# Editing a minibinder against a phage protein

The starting design is a 77-residue minibinder that lays its five strands and adjoining loops against the loops and strands of its target, a phage protein.

Starting design: QSRRRTFYTLYVRRRDENGRLRRYEINIGFKDGRFLVHYSSYDDEDDEYYGTMTEQELADFLYSKGFKLIHLREYRQ

Target, possibly a single domain of the protein: MSRYRRVNLDGLSVSETRSAAAALLPGTFATISAADKFAQAATASGRLYVVNPAYHQGLSIRDAVPVDDSAVGEYVEEGRELAVLCPAGTYAKDTPIKLGTNGQGAIASDDTDGVLGYSQDAATLTAPDFIRVRFRVGTVAAPAP

Co-folded model of the target and the binder:
């Protein structure tokens, strides 16, 4: 069961489509590769997107967009709220979220982490699930002395 | 004959029976002679549909719900 059934959570968005370079889970971050395809994001540099479900193929938010099929990416724009696939953990409102592994979000706790946005949910996830993230870049404060 | 698939996202609004504004995203694909339609409300998570429709059923659905179009986005593979 998923906390969200849709990645785009608040109206008209900026989106693009490209073929998927590999199977892509909705709610994960993607970049546009040199081959002009969506690829799972390894870094948050450049144009950054969150993968939509492939509704045009009858697939749900838990179904990967198949390799070489058309993927729709929601552009990570300032202030946009998107459902981001995140690992198990405890999330509070305004928990900072960074790019994690496998294109997922992750809690940003290290002062070298690049914050992409902030959780709008208070939730304890027992398995990977979606977190509403409002995007706004930032940093994590250095640990207090 | 088509070598490319076209699919759409419609951003629409309507007023519900209580006069409240409800915004929706409608995703439309086409496969095996039928439309694949997913819609959901940004304002009511339980207001969601997924299924297949003929062209006439889709037209009737859009008309009967009273959706007003905000924006149509067309995608090509």
């Amino acid at each position: 069961m998923s906390r969200y059934r849709r990645v785009n959570l608040d109206g008209l968005s900026v989106s693009e489509t490209r073929s998927a370079a590999a199977a892509l889970l909705p709610g994960t971050f993607a970049t546009i590769s040199a081959a002009d395809k969506f690829a799972q994001a390894a870094t948050a540099s450049g144009r950054l997107y969150v993968v939509n479900p492939a509704y045009h193929q009858g697939l749900s938010i838990r179904d990967a967009v198949p390799v070489d099929d058309s993927a729709v990416g929601e552009y990570v724009e300032e202030g946009r709220e998107l459902a981001v696939l995140c690992p198990a953990g405890t999330y509070a409102k305004d928990t900072p979220i960074k790019l994690g592994t496998n294109g997922q979000g992750a809690i940003a706790s290290d002062d070298t982490d690049g914050v992409l946005g902030y959780s709008q949910d208070a939730a304890t996830l027992t398995a990977p699930d979606f977190i509403r993230v409002r995007f706004r870049v930032g940093t994590v404060a250095a640990p207090a002395p | 004959q088509s070598r490319r698939r076209t699919f759409y996202t419609l951003y629409v609004r309507r007023r519900d029976e209580n006069g409240r504004l409800r915004r929706y995203e409608i995703n439309i694909g086409f496969k095996d002679g039928r439309f694949l339609v997913h819609y959901s409300s940004y304002d009511d998570e339980d207001d969601e549909y997924y299924g297949t429709m003929t062209e006439q059923e889709l037209a009737d659905f859009l008309y009967s719900k009273g959706f007003k179009l905000i924006h149509l986005r067309e995608y090509r593979q």

Binder Tyr42 rests on the target loop formed by Arg6 and Asn8 through Gly11. Binder Arg23 and Glu48 form salt bridges with target Asp10 and Arg5, respectively. Binder Asn27 and His38 lie against target Tyr55, while the binder's first and last strands reach target Leu12, Ser15, His56 and Val72. All structures and outcomes here are computational predictions, not measurements.

Each variant edits the running best, initially the starting design, and is compared with it.

## 1. R23F and E25Y

R23F with E25Y ranks far worse, and the model cannot place the binder reliably. In the starting design, binder Arg23 pairs with target Asp10, and binder Glu25 lies against target Arg6 and hydrogen-bonds to target Asn8. Aromatic rings may be poor substitutes on this charged patch.

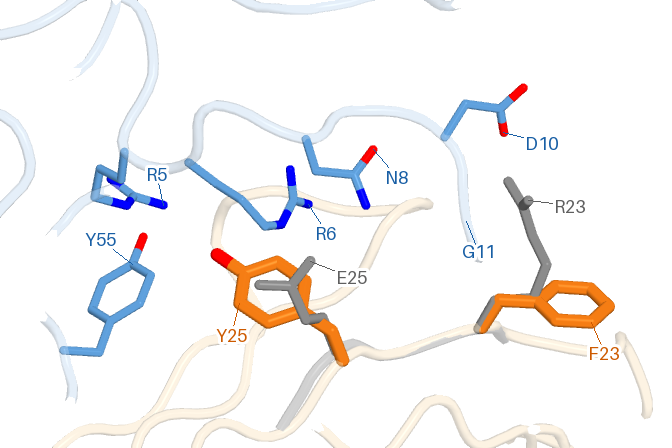
R23F and E25Y are overlaid on the earlier pose near target Arg6, Asn8 and Asp10, with old side chains gray, new ones orange and target residues blue. These views use one predicted model apiece and draw its polar contacts as dashes; some don't hold up in repeat predictions, and the text doesn't count them.

## 2. E25N and S41E

Combining E25N and S41E is predicted to be very damaging, and no dependable pose emerges. Binder Glu25 and the backbone of binder Ser41 both engage target Arg6 before the edits. Moving the negative charge between these positions may unsettle that arrangement.

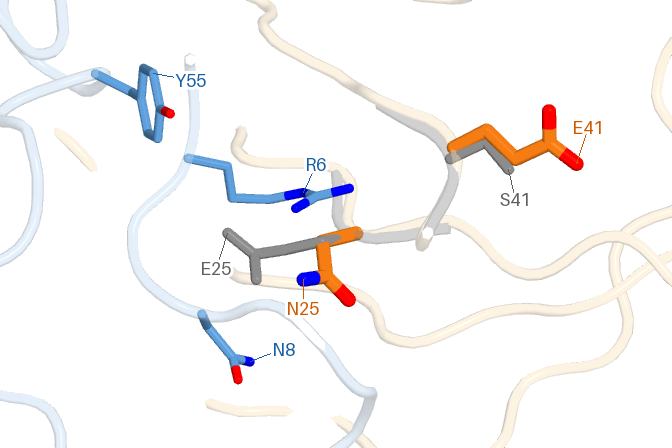
E25N and S41E are superimposed on the earlier pose beside target Arg6, Asn8 and Tyr55.

## 3. Y42F and G51A

With Y42F and G51A, predicted binding is stronger, and both edits are carried forward. Binder Phe42 covers the same target loop as the tyrosine without hydrogen-bonding to target Asn8, suggesting that the ring matters more than its hydroxyl. Binder Tyr50 gives up its contacts with target Gly58 and lies against target Tyr55.

Binder position 51 has no lasting target contact before or after, although alanine may steady the strand better than flexible glycine. Either edit could supply the gain.

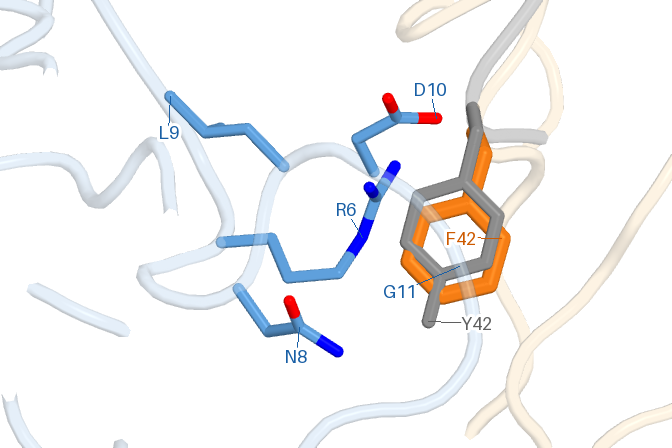
Y42F is shown against target Arg6 and Asn8 through Gly11.

## 4. F7W and F42W

The variant carrying F7W and F42W ranks far worse. Both tryptophans retain the partners of the phenylalanines, and binder Trp7 also reaches target Thr17. However, binder Arg23 loses its salt bridge to target Asp10, and binder Tyr11 leaves target Gly11. The larger rings may displace neighboring parts of the interface.

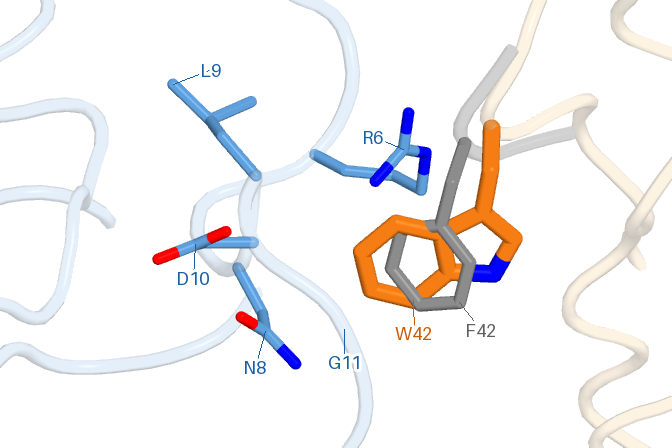
F42W appears beside target Arg6 and Asn8 through Gly11.

## 5. Y11I and Y50R

Y11I and Y50R make the design less likely to bind, by the model. Binder Tyr11 lies over target Gly11 and Leu12 and hydrogen-bonds to target Ser13, whereas isoleucine only grazes the glycine. Binder Arg50 trades contact with target Tyr55 for a hydrogen bond to the backbone of target Gly58, and the salt bridge to target Asp10 is lost. The new bond apparently cannot offset these losses.

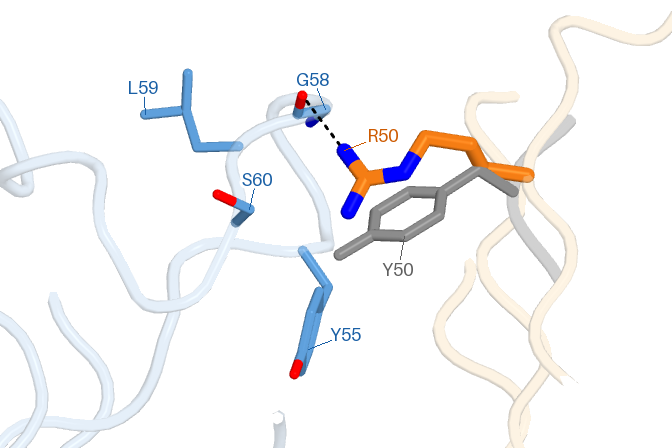
Y50R is drawn with target Tyr55, Gly58, Leu59 and Ser60.

## 6. R3P and E25R

R3P with E25R is predicted to be tolerated, ranking about level with the running best, and is not carried forward. Binder position 3 has no stable target contact in either form. Binder Arg25 loses the glutamate's contacts with target Arg6 and Asn8, along with its proximity to the like-charged target Glu74. The binder adopts a different pose, so this says little about arginine in the original arrangement.

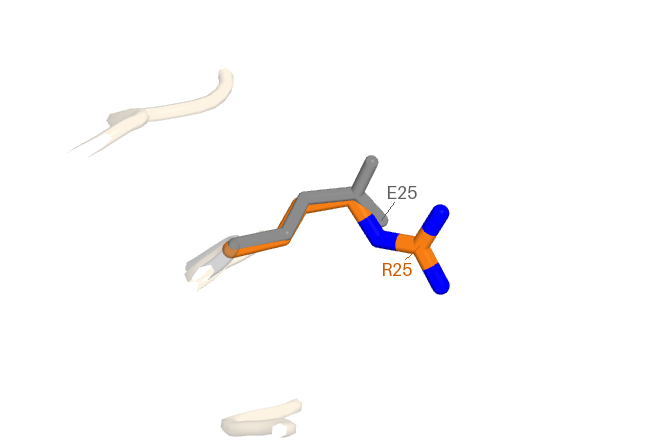
E25R is shown with the old binder overlaid on the new pose and no target residue near enough to draw.

## 7. L36T and Y50N

Predicted binding is weaker with L36T and Y50N. Binder Leu36 rests against target Gln57, while threonine instead meets target Gly58 and hydrogen-bonds to the backbone of target Tyr55. Binder Lys31 picks up target Gln57, but binder Asn50 fails to keep the contact with target Tyr55. Smaller polar side chains may cover this loop less well.

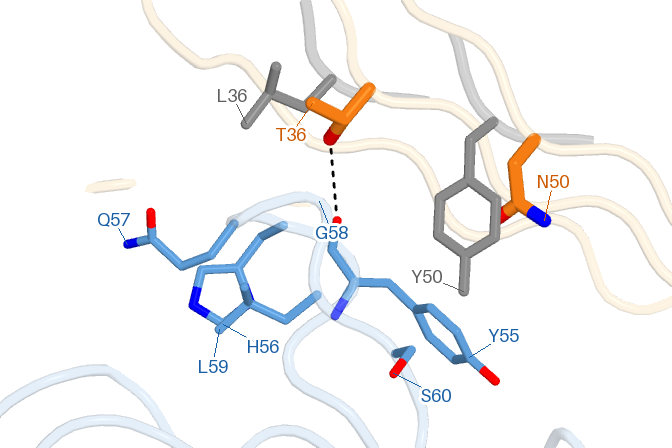
L36T and Y50N are shown along target Tyr55 through Ser60.

## 8. L36Y and E45W

Together, L36Y and E45W rank far worse. Binder Tyr36 only skims target Tyr55 through Gly58, where leucine sits against target Gln57. Binder Trp45 lies on target Tyr4 and Arg5 but loses the backbone hydrogen bond to the latter. Binder Tyr11 also slips off target Gly11 and Leu12, and the salt bridge to target Asp10 breaks, suggesting that the added bulk shifts the wider interface.

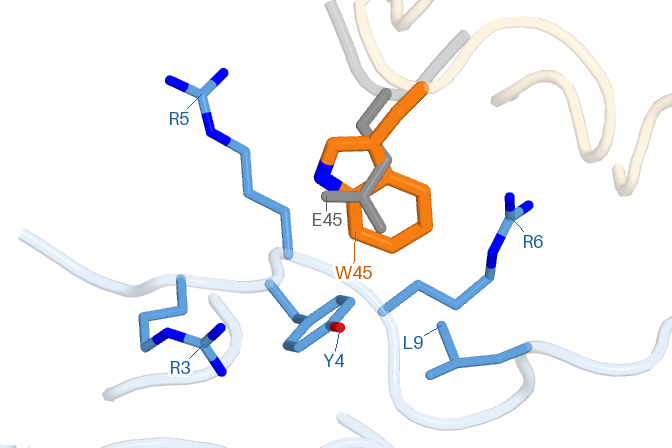
E45W is drawn near target Tyr4, Arg5 and Arg6.

## 9. E25N and H71I

The model finds E25N with H71I much less likely to bind and settles on no reliable placement. The edits shorten and neutralize binder Glu25, beside target Arg6 and Asn8, and remove the binder His71 ring from target Leu12. E25N has now fared badly with different partners, which casts suspicion on it without isolating it.

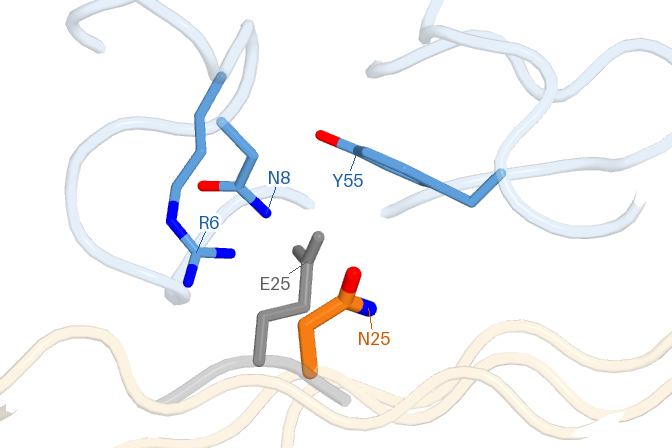
E25N appears with target Arg6, Asn8 and Tyr55.

## 10. R23K and E48Y

R23K and E48Y are predicted to be damaging as a pair. Binder Lys23 keeps the positive charge but not the salt bridge to target Asp10, perhaps because it lacks arginine's reach and forked tip. Binder Tyr48 touches and hydrogen-bonds to target Arg5 but cannot pair with its charge as glutamate does. The lost salt bridges plausibly explain the decline.

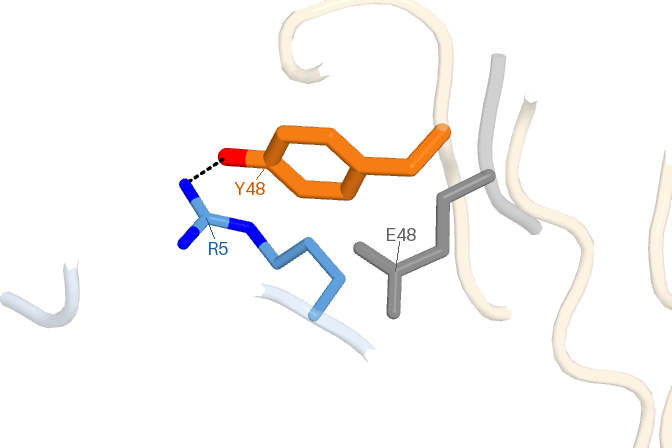
E48Y is shown next to target Arg5.

## 11. N27Y and Y50F

The design ranks worse with N27Y and Y50F. Binder Tyr27 keeps the asparagine's contact with target Tyr55 and adds a hydrogen bond to target Asn52. The ring at binder position 50 moves from target Tyr55 to Gly58. These modest changes do not clearly explain the result.

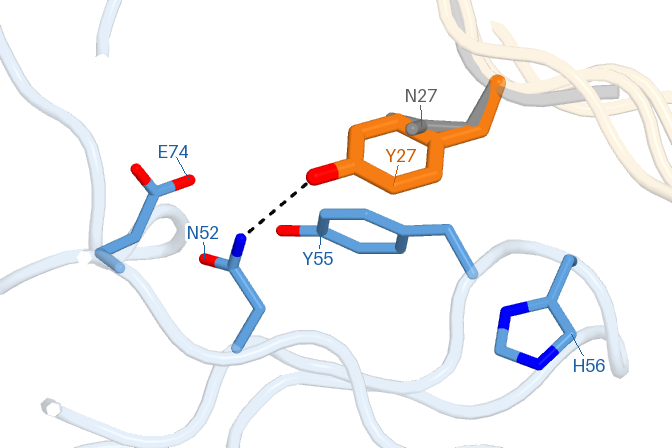
N27Y is drawn among target Asn52, Tyr55, His56 and Glu74.

## 12. Y11P and E48I

Predicted binding is far weaker for Y11P with E48I, and the binder's placement is uncertain. Proline removes the ring covering target Gly11 and Leu12 and, lacking a backbone amide hydrogen, may disrupt the binder's first strand. Isoleucine cannot reproduce the salt bridge from binder Glu48 to target Arg5.

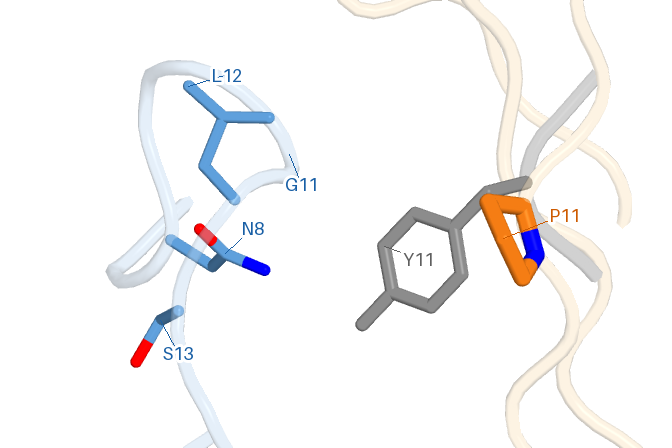
Y11P appears beside target Asn8, Gly11, Leu12 and Ser13.

## 13. L36I and F42W

L36I plus F42W ranks worse. Binder Ile36 retains target Gln57 and adds target His56, and binder Trp42 covers the same loop as phenylalanine. As in variant 4, binder Tyr11 leaves target Gly11 and binder Arg23 loses its salt bridge to target Asp10. The repetition suggests that tryptophan causes these disturbances.

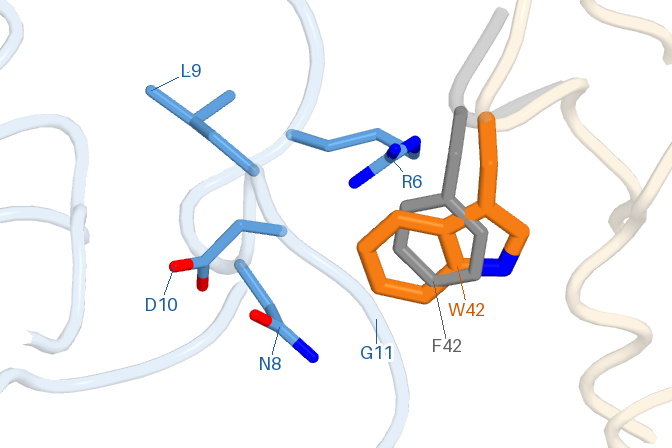
F42W is shown at target Arg6 and Asn8 through Gly11.

## 14. F42S and R73Y

F42S with R73Y is predicted to be severely damaging, leaving no trustworthy pose. Serine is probably too small to cover the target loop beneath binder Phe42. Tyrosine, in turn, may be unable to reproduce the hydrogen bonds from binder Arg73 to target Ser15 and the backbone of target Ser13.

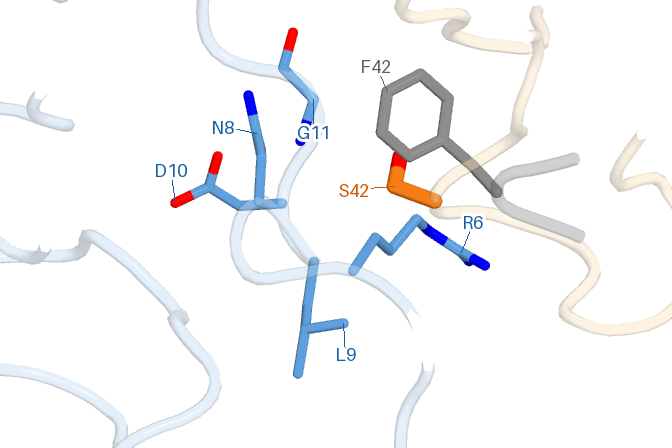
F42S is drawn against target Arg6 and Asn8 through Gly11.

## 15. F7A and Q77M

F7A with Q77M is predicted to be highly advantageous, and the variant becomes the running best. Binder Ala7 keeps contact with target His56 but releases target Ser70 and Val72. Binder Gln77 simply rests on target Ser70, whereas methionine lies against target His56, and its backbone hydrogen-bonds to target Gln57 and the backbone of target Ser70.

Nearby, binder Tyr75 loses its hydrogen bond to target Ser15 and settles against target His56 and Val72, while the backbone of binder Arg76 bonds to target Ser70. Removing the phenyl ring may let the last strand and tail sit closer, with methionine adding a flexible nonpolar contact. The edits' separate contributions are unknown.

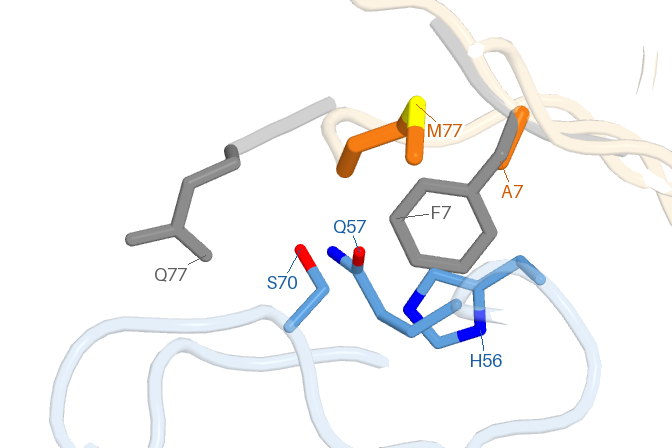
F7A and Q77M are shown near target His56, Gln57 and Ser70, with the old binder overlaid on the new pose.

## 16. E48Q and R73P

Against the new running best, E48Q with R73P ranks far worse, and the model finds no convincing arrangement. Glutamine removes the charge that pairs binder Glu48 with target Arg5. Proline removes the side chain that bonds to target Ser13 and Ser15 and may also distort the binder's last strand.

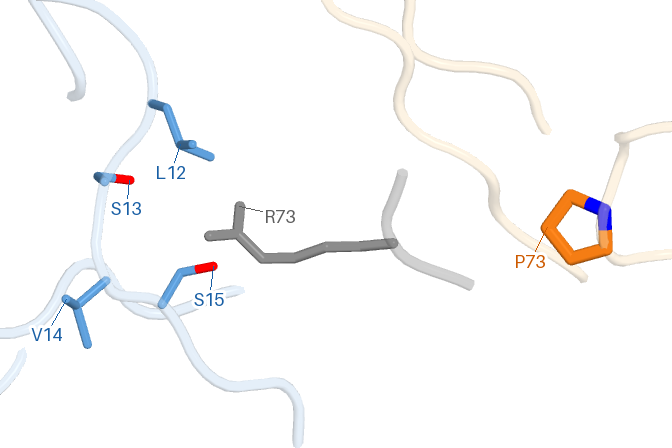
R73P is superimposed on the earlier pose beside target Leu12 through Ser15.

## 17. I28L and Y50N

I28L and Y50N leave the design much less likely to bind, by the model. Binder position 28 only brushes target His56 in either form, while binder Asn50 again loses target Tyr55. Binder Met77 also loses its backbone hydrogen bonds to target Gln57 and Ser70. Both the missing ring and the loosened tail may contribute.

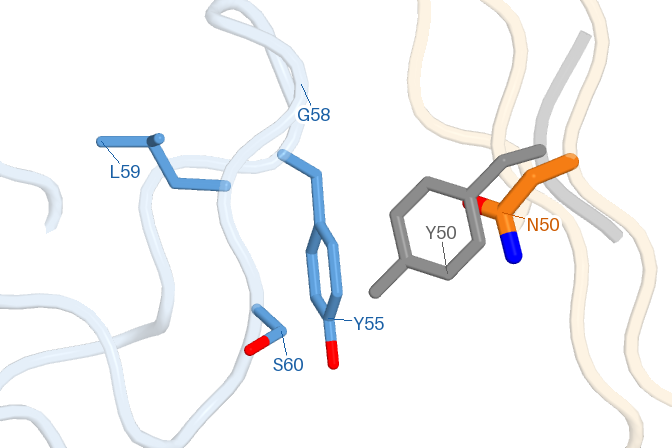
Y50N appears with target Tyr55, Gly58, Leu59 and Ser60.

## 18. Y11F and F42W

With Y11F and F42W, predicted binding is much weaker. Binder Phe11 keeps target Leu12 but not Gly11, and binder Trp42 retains the phenylalanine's partners. Backbone hydrogen bonds from binder Glu45 to target Arg5 and from binder Met77 to target Gln57 disappear. Tryptophan again seems to fit at a cost elsewhere, though Y11F may share the blame.

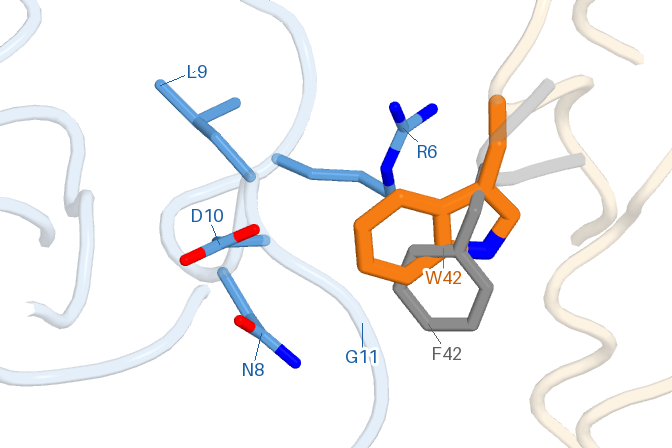
F42W is drawn alongside target Arg6 and Asn8 through Gly11.

## 19. N27H and F42Y

The pairing of N27H and F42Y ranks worse. Binder His27 lies against target Tyr55 as asparagine does, and binder Tyr42 regains its hydrogen bond to target Asn8. Elsewhere, binder Asp46 loses a salt bridge to target Arg5, and binder Met77 loses its backbone bond to target Gln57. The result is consistent with variant 3, where the hydroxyl appears dispensable.

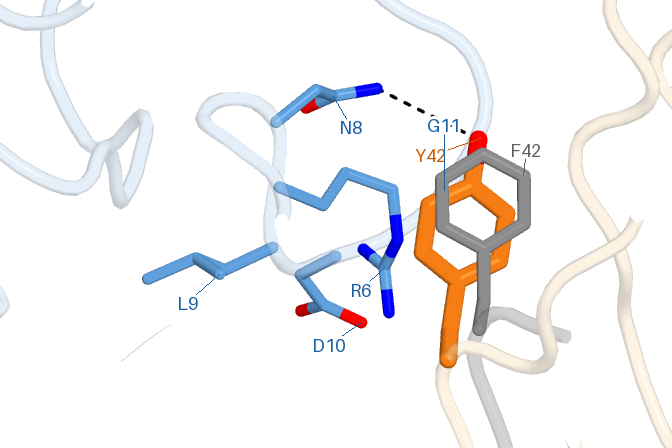
F42Y is shown beside target Arg6 and Asn8 through Gly11.

## The best design and what the target favors

Variant 15 is the best overall. It carries F7A, Y42F, G51A and Q77M, ranks far better than the start and has a confidently predicted interface.

Final design: QSRRRTAYTLYVRRRDENGRLRRYEINIGFKDGRFLVHYSSFDDEDDEYYATMTEQELADFLYSKGFKLIHLREYRM

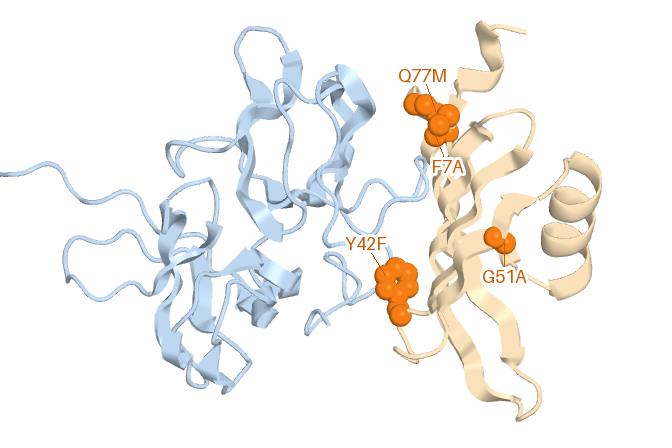
The final complex shows the target in pale blue and the binder in pale orange, with side chains that differ from the start as orange spheres.

Because the edits come in pairs, preferences at single positions are inferences. Around target Arg5 through Gly11, the predictions favor a medium-sized aromatic ring, binder Phe42, among complementary charges: binder Arg23 for target Asp10, and binder Asp46 and Glu48 for target Arg5. Binder Glu25 suits target Arg6 in this pose, although a charge reversal is tolerated in another.

Along target Gly11 through Ser15, they favor the ring of binder Tyr11 and the long hydrogen-bond donor of binder Arg73. Target Tyr55 and Gln57 are best served by binder Asn27, Leu36 and Tyr50. Near target His56 and Ser70, the preferred combination is a small side chain at binder position 7 and methionine at 77, with binder Tyr75 lying close and the tail bonding through its backbone.

The predictions argue against tryptophan or serine at binder position 42, asparagine at 25 or 50, proline within the contacting strands, and loss of the charge at 48. They also discourage gaining a local contact at the expense of salt bridges and backbone hydrogen bonds elsewhere in the interface.